The binder covered a largely helical face of a BTB domain-containing protein from wheat (Triticum aestivum), where a strip of hydrophobic side chains ran between charged residues and an adjoining loop.

Target sequence: MAEPDTMDHRVRMDDIHAHVFRSVLDFIYTDELPEHLGNTTTMAWGMLAVADRFGLERMKAMCENILCEHVTAKNVVGTLKLADRHLCQGLKDFCMEHISQPHVLKEVVETKGFKDLKTTCPSLLEEIIIKISKLSSSDG

Starting binder, a 68-residue minibinder: SLELEVREGVRVIERDGRQVLEADPSFFKSSDDLIRFAIDMQQDPNLSKEEKRAIRDALGNFFDELNQ

Predicted structure:
């Protein structure tokens, strides 16, 4: 049996914030996401994680789309980690393309999420480096 | 007011204008249990739209109280 991962102030896997829970319930009953979900990245992250865990594939896809529409340099590493954990390849690819833009990368490397990648998810750091390296090796 | 036994030992009642979930504590040990229950109830063909809405409200209220 795997031990729970409780490395910091993060909510345990079976703990869900009340607003996330309410929004998931509403979706189950109405097939609709909350208005302005993209303005609250952490809520969209929570809903995507729940959707993946319970096989709510339409909700998962809708959350992925909203996250793509609202990606910023400040949230892209957190969203990338979420996409990797929940096997959201389209969202992951979108985040990787966003990070690879020079003006975005310059801001991203200053974020806490990026600075922590070496310890929190070193394989994603490697993927970012490889992505950037391929851009440098192409003619242009 | 609505009083609904949705499963043996699990009831939804109206109290003070709120939908309240009453169940043996052993039924809902985690948020996962509540979400699974919500999915099952939404898919139940024997429940009316009004009954499903009451269950949704009761589950939300129950979870909110756990987080206060």

All structures and changes in binding described here were computed, not measured.

The target's F21, L25, I28, Y29 and F54 formed the hydrophobic strip, with R22, D26 and R53 at its edges and V11 to I16 in the loop. The starting binder met this surface with two helices. Helix 1 contributed S31, D32, L34, I35, R36, I39 and Q42, and helix 2 contributed K52, R56, L59, N61, F63 and D64. Each candidate carried mutations in the binder and was compared with the baseline, the best design up to that point.

## Candidate 1: Q42I and D64E

Q42I and D64E were evaluated together, and the resulting binder was predicted to be looser than the starting design. On helix 1, I42 touched the target's I28 and Y29, as the glutamine had. On helix 2, E64 kept the salt bridge to the target's R22. Binder R56 gained a salt bridge to target D26, while binder I39 lost contact with target I28. This candidate alone could not separate the two mutations, and neither was kept.

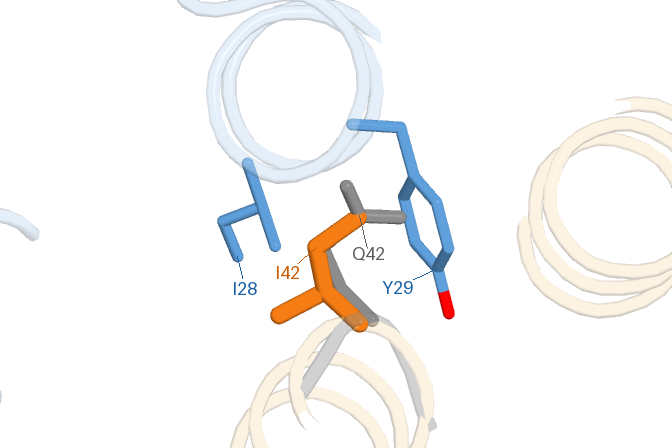
Q42I beside the target's I28 and Y29, with the old side chain in gray, the new one in orange and target residues in blue. The close-ups each come from a single predicted structure, whose polar contacts are dashed; the discussion ignores those that don't recur across predictions.

## Candidate 2: S1E and Q42Y

The S1E and Q42Y variant was expected to be less able to bind the target. Position 1, in a loop, had no lasting target contact as either residue. Y42 lay against the target's I28 and Y29, like Q42 before it. The ring added bulk without finding a new partner, but the contacts did not explain the decline. The baseline stayed.

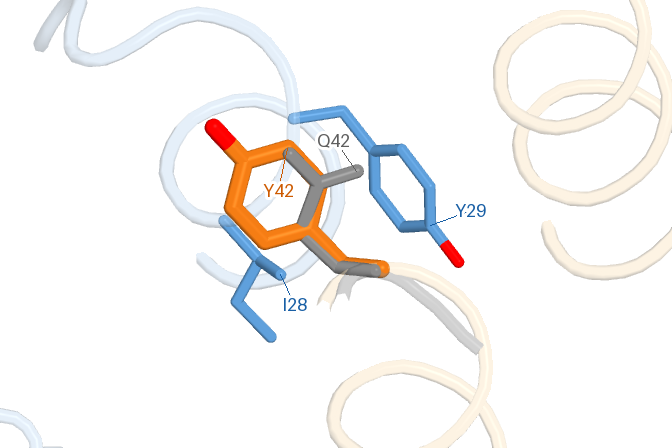
Q42Y with the target's I28 and Y29, the old binder overlaid on the new pose.

## Candidate 3: D64E

With D64E alone, predicted binding held about steady. Glutamate is one methylene longer than aspartate, and either reached the target's R22 to form a salt bridge. This suggested that the decline in candidate 1 came from Q42I or from the pairing. D64E was not adopted.

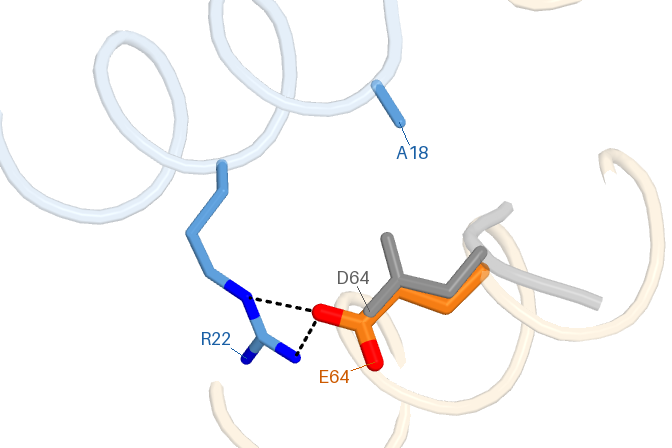
D64E near the target's A18 and R22.

## Candidate 4: L34D and I35F

For the L34D and I35F variant, computed affinity declined sharply. In helix 1 of the baseline, L34 rested on the target's F21, and I35 on F21 and F54. The variant could not be placed reliably on the target. A charge beside an aromatic ring and a bulkier neighbor could each have disrupted this hydrophobic cluster, and both were discarded.

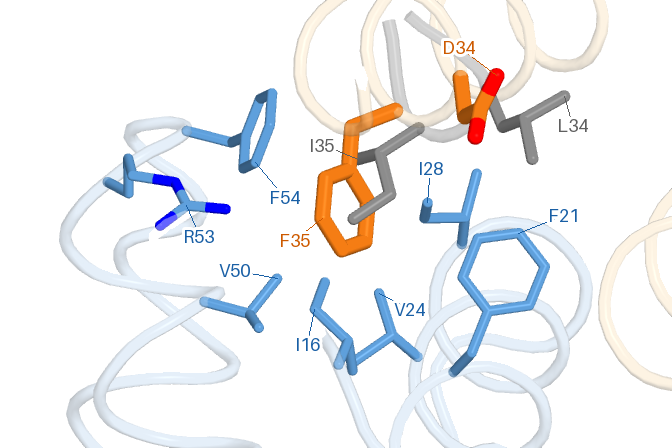
L34D and I35F overlaid on the earlier pose, among target residues including F21, V24 and F54.

## Candidate 5: L34W and R56K

Against the baseline, L34W with R56K lowered predicted affinity. W34 contacted the target's loop residue M13 instead of F21. On helix 2, R56 had lain along target L25 and Y29, whereas K56 kept Y29 and formed a salt bridge to D26. The binder's K52, N61 and F63 lost their contacts with target Y29, R22 and A18, respectively. The new contacts apparently did not make up for these losses, and the pair was dropped.

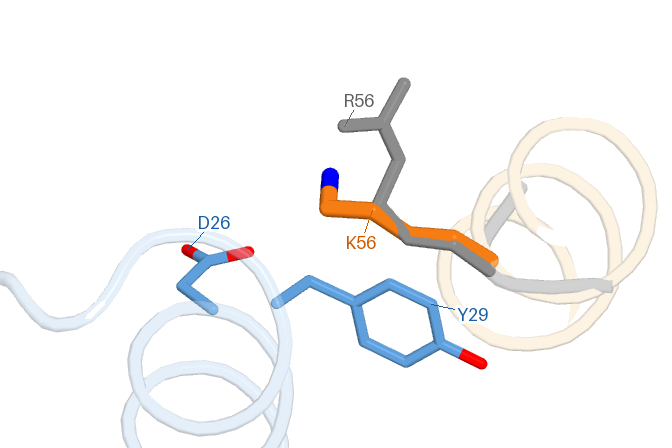
R56K with the target's D26 and Y29, the old binder overlaid on the new pose.

## Candidate 6: F63L

The next mutation evaluated was F63L, which gave a looser binder in the prediction. On helix 2, F63 had covered the target's A18 and F21. The smaller leucine touched F21, R22 and L25, and the binder shifted, pulling its L34 off target F21 and its S31 off target I16. The broad ring may have helped set the binder's position, and F63 was retained.

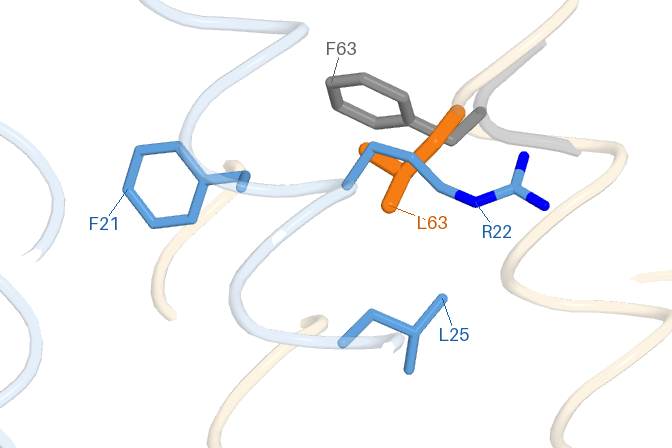
F63L with the target's F21, R22 and L25, the old binder overlaid on the new pose.

## Candidate 7: D32P

The D32P variant was predicted to leave the binder less able to bind. Early in helix 1, D32 had formed a salt bridge with the target's R53 and touched F54. Proline made only uncharged contact with target I16 and R53, and binder N61 lost its hydrogen bond to target R22. Removing the charge pair was a plausible cause, and D32 stayed.

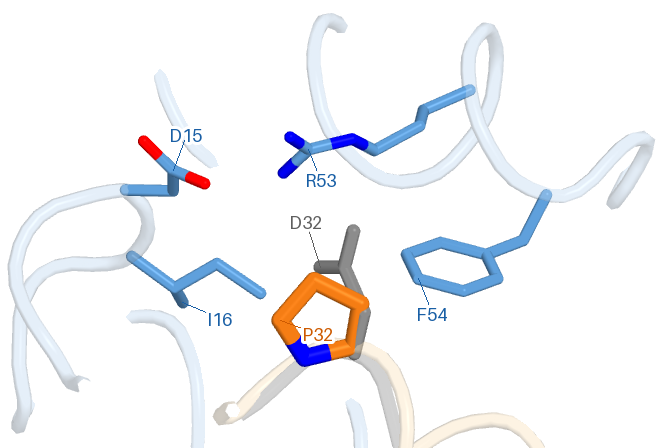
D32P with the target's D15, I16, R53 and F54, the old binder overlaid on the new pose.

## Candidate 8: L34Y

With L34Y, modelled binding weakened. Tyrosine kept leucine's contact with the target's F21 and also reached V11, but the binder moved. Its N61 lost the hydrogen bond to target R22, and its F63 left target A18. The larger side chain seemed to fit only at the expense of helix 2, and it was not kept.

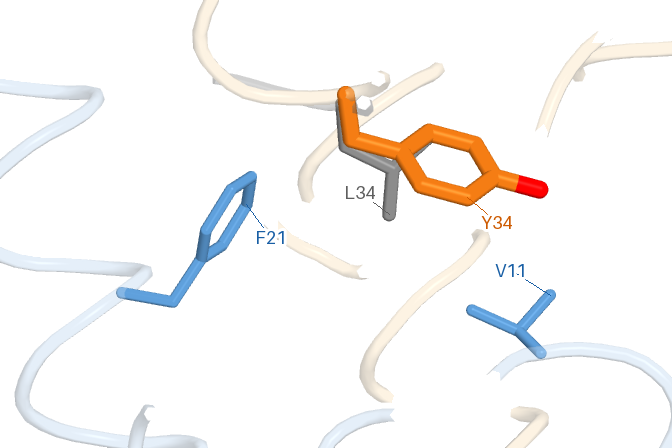
L34Y with the target's V11 and F21, the old binder overlaid on the new pose.

## Candidate 9: L34N

For the L34N variant, predicted affinity fell steeply, and no dependable binding arrangement emerged. Asparagine is close to leucine in size but polar, so the result suggested that the position facing the target's F21 needed hydrophobic character as well as a suitable size. The baseline was unchanged.

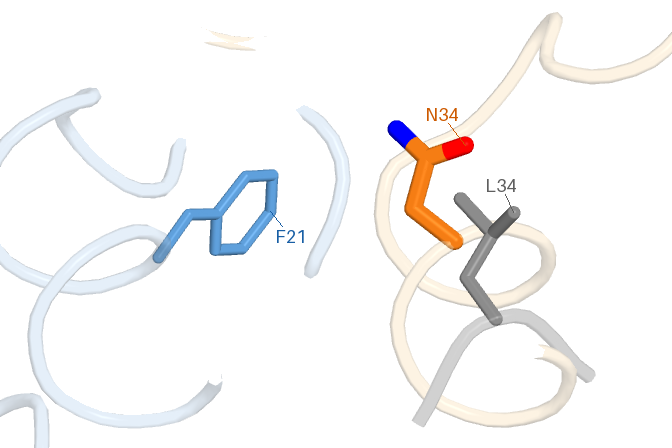
L34N beside the target's F21.

## Candidate 10: Q42I and G60W

Relative to the baseline, Q42I with G60W raised predicted affinity. I42 again kept the contacts with the target's I28 and Y29. On helix 2, G60 had only grazed target F21, R22 and L25, whereas tryptophan spread over L25 and D26. Binder I35 gained target V24 and binder N67 gained target M13, although binder N61 lost its hydrogen bond to R22.

Filling the space beside the glycine was an appealing explanation, especially as Q42I had not helped in candidate 1, but G60W was never tested alone. Both mutations were carried into the new baseline.

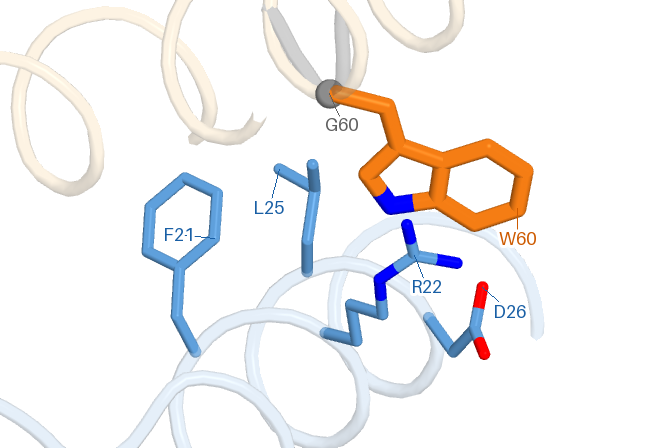
G60W with the target's F21, R22, L25 and D26, the old binder overlaid on the new pose.

## Candidate 11: S31L and I55W

S31L and I55W were evaluated together, and the result was predicted to be a far looser binder, with no trustworthy placement. In the new baseline, S31 hydrogen-bonded to the target's D15 through both backbone and side chain, and touched I16. Leucine has no hydroxyl to offer there. I55, on helix 2, had only brushed target Y29 and may have lacked room for tryptophan. Either could have been responsible, and both were dropped.

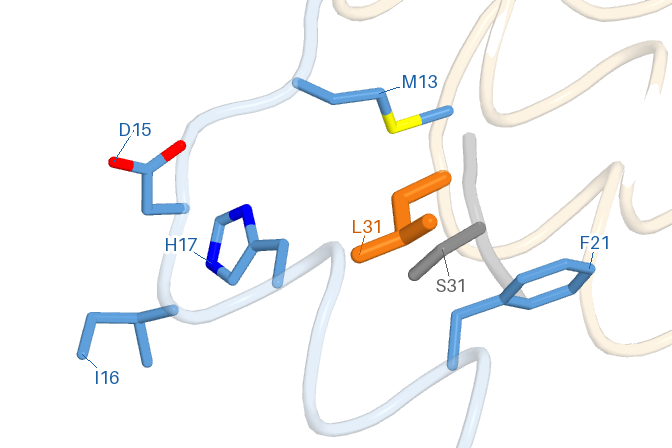
S31L among the target's M13, D15, I16, H17 and F21.

## Candidate 12: F63I

The F63I variant was expected to be much less able to bind. F63 now spanned the target's M13, I16, A18 and F21, while isoleucine reached only F21 and L25. The binder's L34 and N67 also lost target M13. As with leucine, a smaller aliphatic side chain seemed unable to replace the ring between the target's loop and helix. F63 stayed.

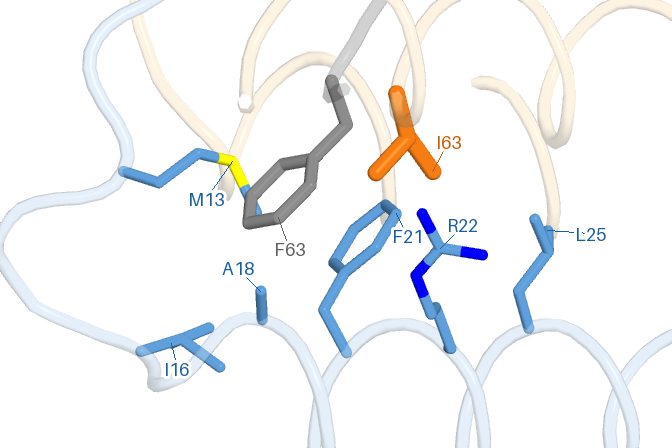
F63I among the target's M13, I16, A18, F21, R22 and L25.

## Candidate 13: D32S

With D32S, computed binding weakened greatly. Serine removed a close approach to the target's negatively charged D15 and hydrogen-bonded to its D14 and R53, but gave up the salt bridge to R53. The binder shifted, its S31 losing the hydrogen bond to D15 and its L34 and F63 leaving M13. Together with D32P, this suggested that the charge pair helped anchor helix 1. The mutation was rejected.

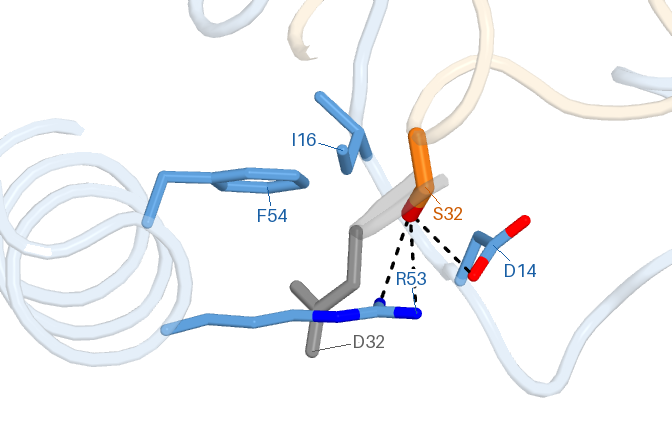
D32S with the target's D14, I16, R53 and F54.

## Candidate 14: L59F

For the L59F variant, predicted affinity dropped sharply. Both side chains touched the target's L25 from helix 2, but with phenylalanine the binder settled differently. Its A38 and I42 gained L25, while its L34 lost target F21 and its I35 lost target V24. The ring may have been too large to let both helices sit as before, and L59 was retained.

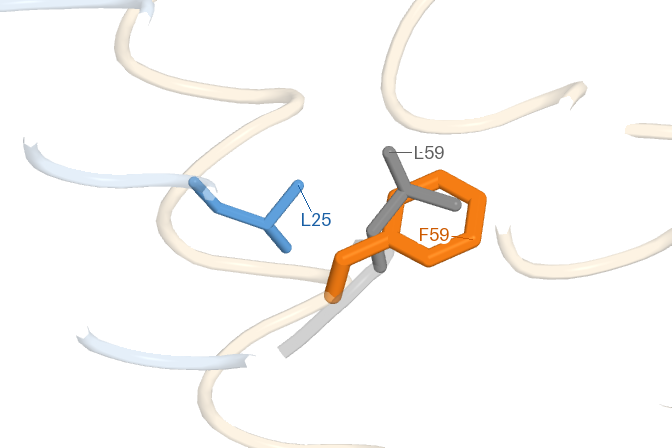
L59F against the target's L25.

## Candidate 15: L59F and D64E

Compared with the baseline, L59F with D64E greatly lowered predicted affinity. The complex was too uncertain to show whether the contact with target L25 or the salt bridge to target R22 survived. L59F had been damaging alone and D64E about neutral in the starting design, so the phenylalanine was the likelier cause. Neither was kept.

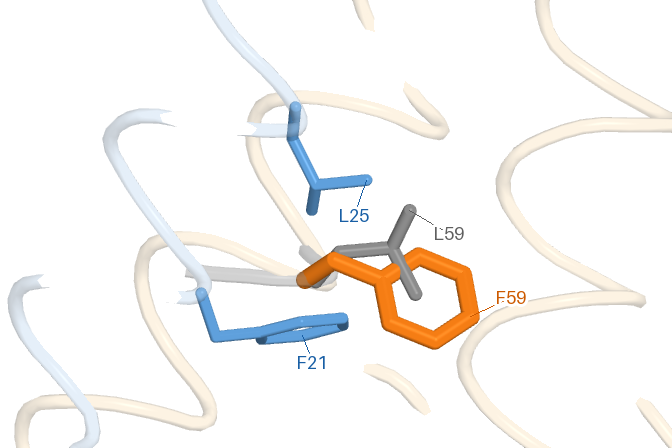
L59F with the target's F21 and L25.

## Candidate 16: P25I and L34I

The pair evaluated here was P25I and L34I, and the modelled binder was far looser. Binder position 25, in a loop, had no stable target contact before or after. L34 had touched the target's M13 and F21, but isoleucine, which branches nearer the backbone, hardly reached F21. Binder F63 lost target I16, and binder N67 lost M13. Side-chain shape may have mattered, though removing the proline could also have altered the binder's fold. Both were discarded.

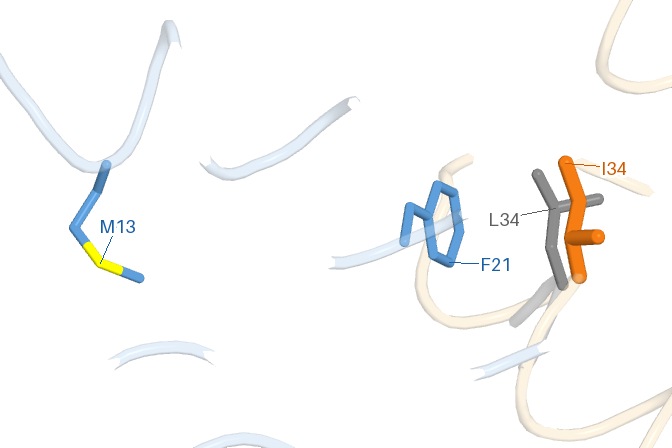
L34I with the target's M13 and F21.

## Candidate 17: R56D

The R56D variant was predicted to be better able to bind the target. R56 had lain along the target's L25 and Y29. The shorter aspartate kept L25 and released Y29, which the binder's K49 and R53 now contacted. Binder S31 gained target F21, while binder W60 left target L25 and D26.

Charge did not readily explain the gain, since D56 sat near the target's acidic D26 and binder D64 lost its salt bridge to target R22. Removing the long arginine may have let helix 2 settle more favorably. R56D joined the baseline.

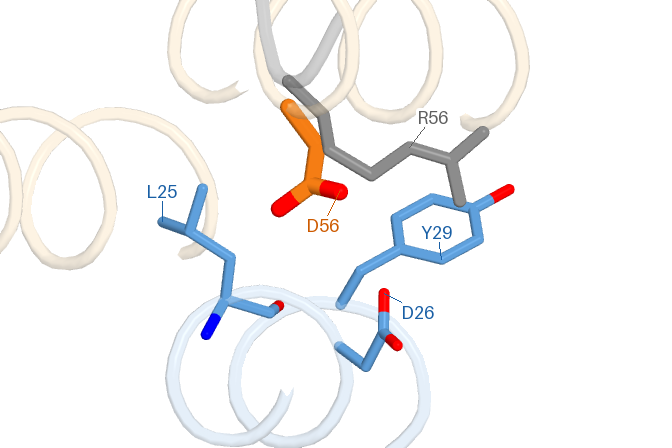
R56D with the target's L25, D26 and Y29.

## Candidate 18: L34K and F63Y

With L34K and F63Y, predicted binding weakened severely, and the binder had no reliable position on the target. L34 and F63 had both touched the target's M13 and F21. The mutations brought a charge and a hydroxyl into this shared hydrophobic patch. Lysine fitted the pattern of L34N, but tyrosine's own effect remained unknown. Neither was adopted.

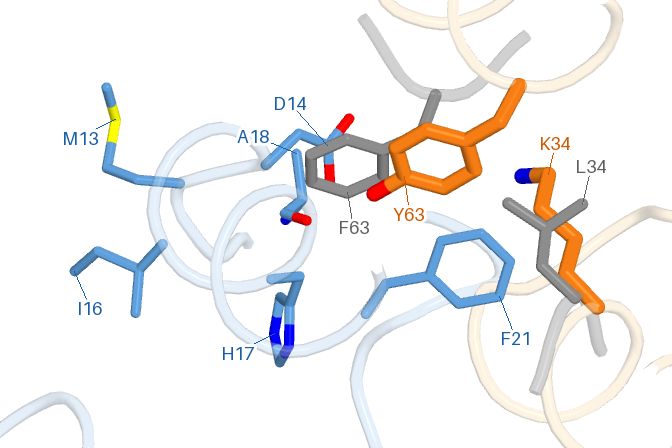
L34K and F63Y among target residues including M13, I16, A18 and F21.

## Candidate 19: I35L

For the I35L variant, computed affinity declined. Leucine touched the same target residues as isoleucine: F21, V24 and F54. Binder L59 gained target L25, and binder K49 lost target Y29. These contacts gave no clear reason, though the different branching may have suited the site less well. I35 was retained.

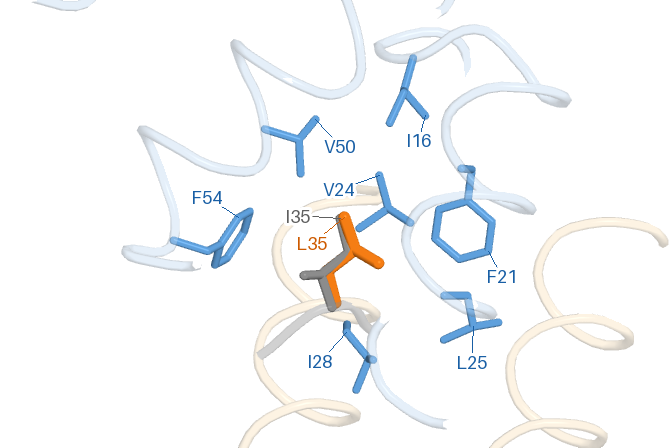
I35L among target residues including F21, V24 and F54.

## The final design and what the target favors

The best design was candidate 17, carrying Q42I, G60W and R56D. It was predicted to bind far better than the starting design, with a confidently modelled interface.

Final sequence: SLELEVREGVRVIERDGRQVLEADPSFFKSSDDLIRFAIDMIQDPNLSKEEKRAIDDALWNFFDELNQ

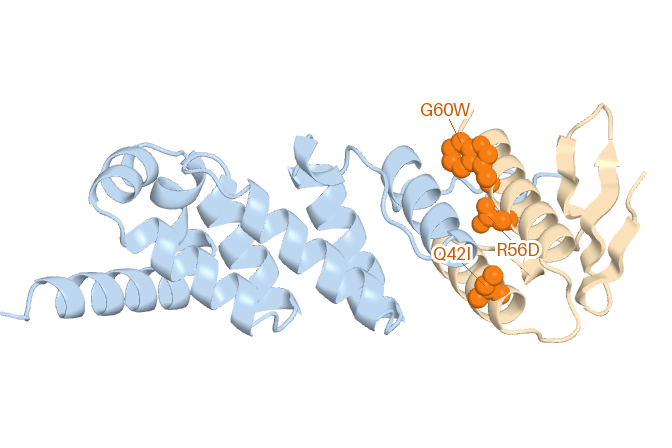
The whole final complex, with the target in pale blue, the binder in pale orange and side chains that differ from the start as orange spheres.

The predictions favored a closely fitted hydrophobic cluster around the target's F21: leucine at binder position 34, isoleucine at 35 and phenylalanine at 63, which between them also covered target M13, I16, A18, V24 and F54. At the cluster's edge, they favored aspartate at 32 paired with target R53, and the small, polar S31 beside target D15, though S31 was changed only in a pair.

Gains came further along the binder. Tryptophan at 60, which ended up against target F21 and R22, was favored together with isoleucine at 42 against target I28 and Y29. The short aspartate was favored over arginine at 56, with the binder's K49, K52 and R53 surrounding target Y29.

The predictions argued against polar or bulky aromatic residues at 34, smaller aliphatic residues at 63, phenylalanine at 59 and loss of the charge at 32. Even exchanging isoleucine for leucine at 35 was unfavorable. Salt bridges to the target's R22 and D26 appeared less important than fit along the hydrophobic strip, as the final design had neither.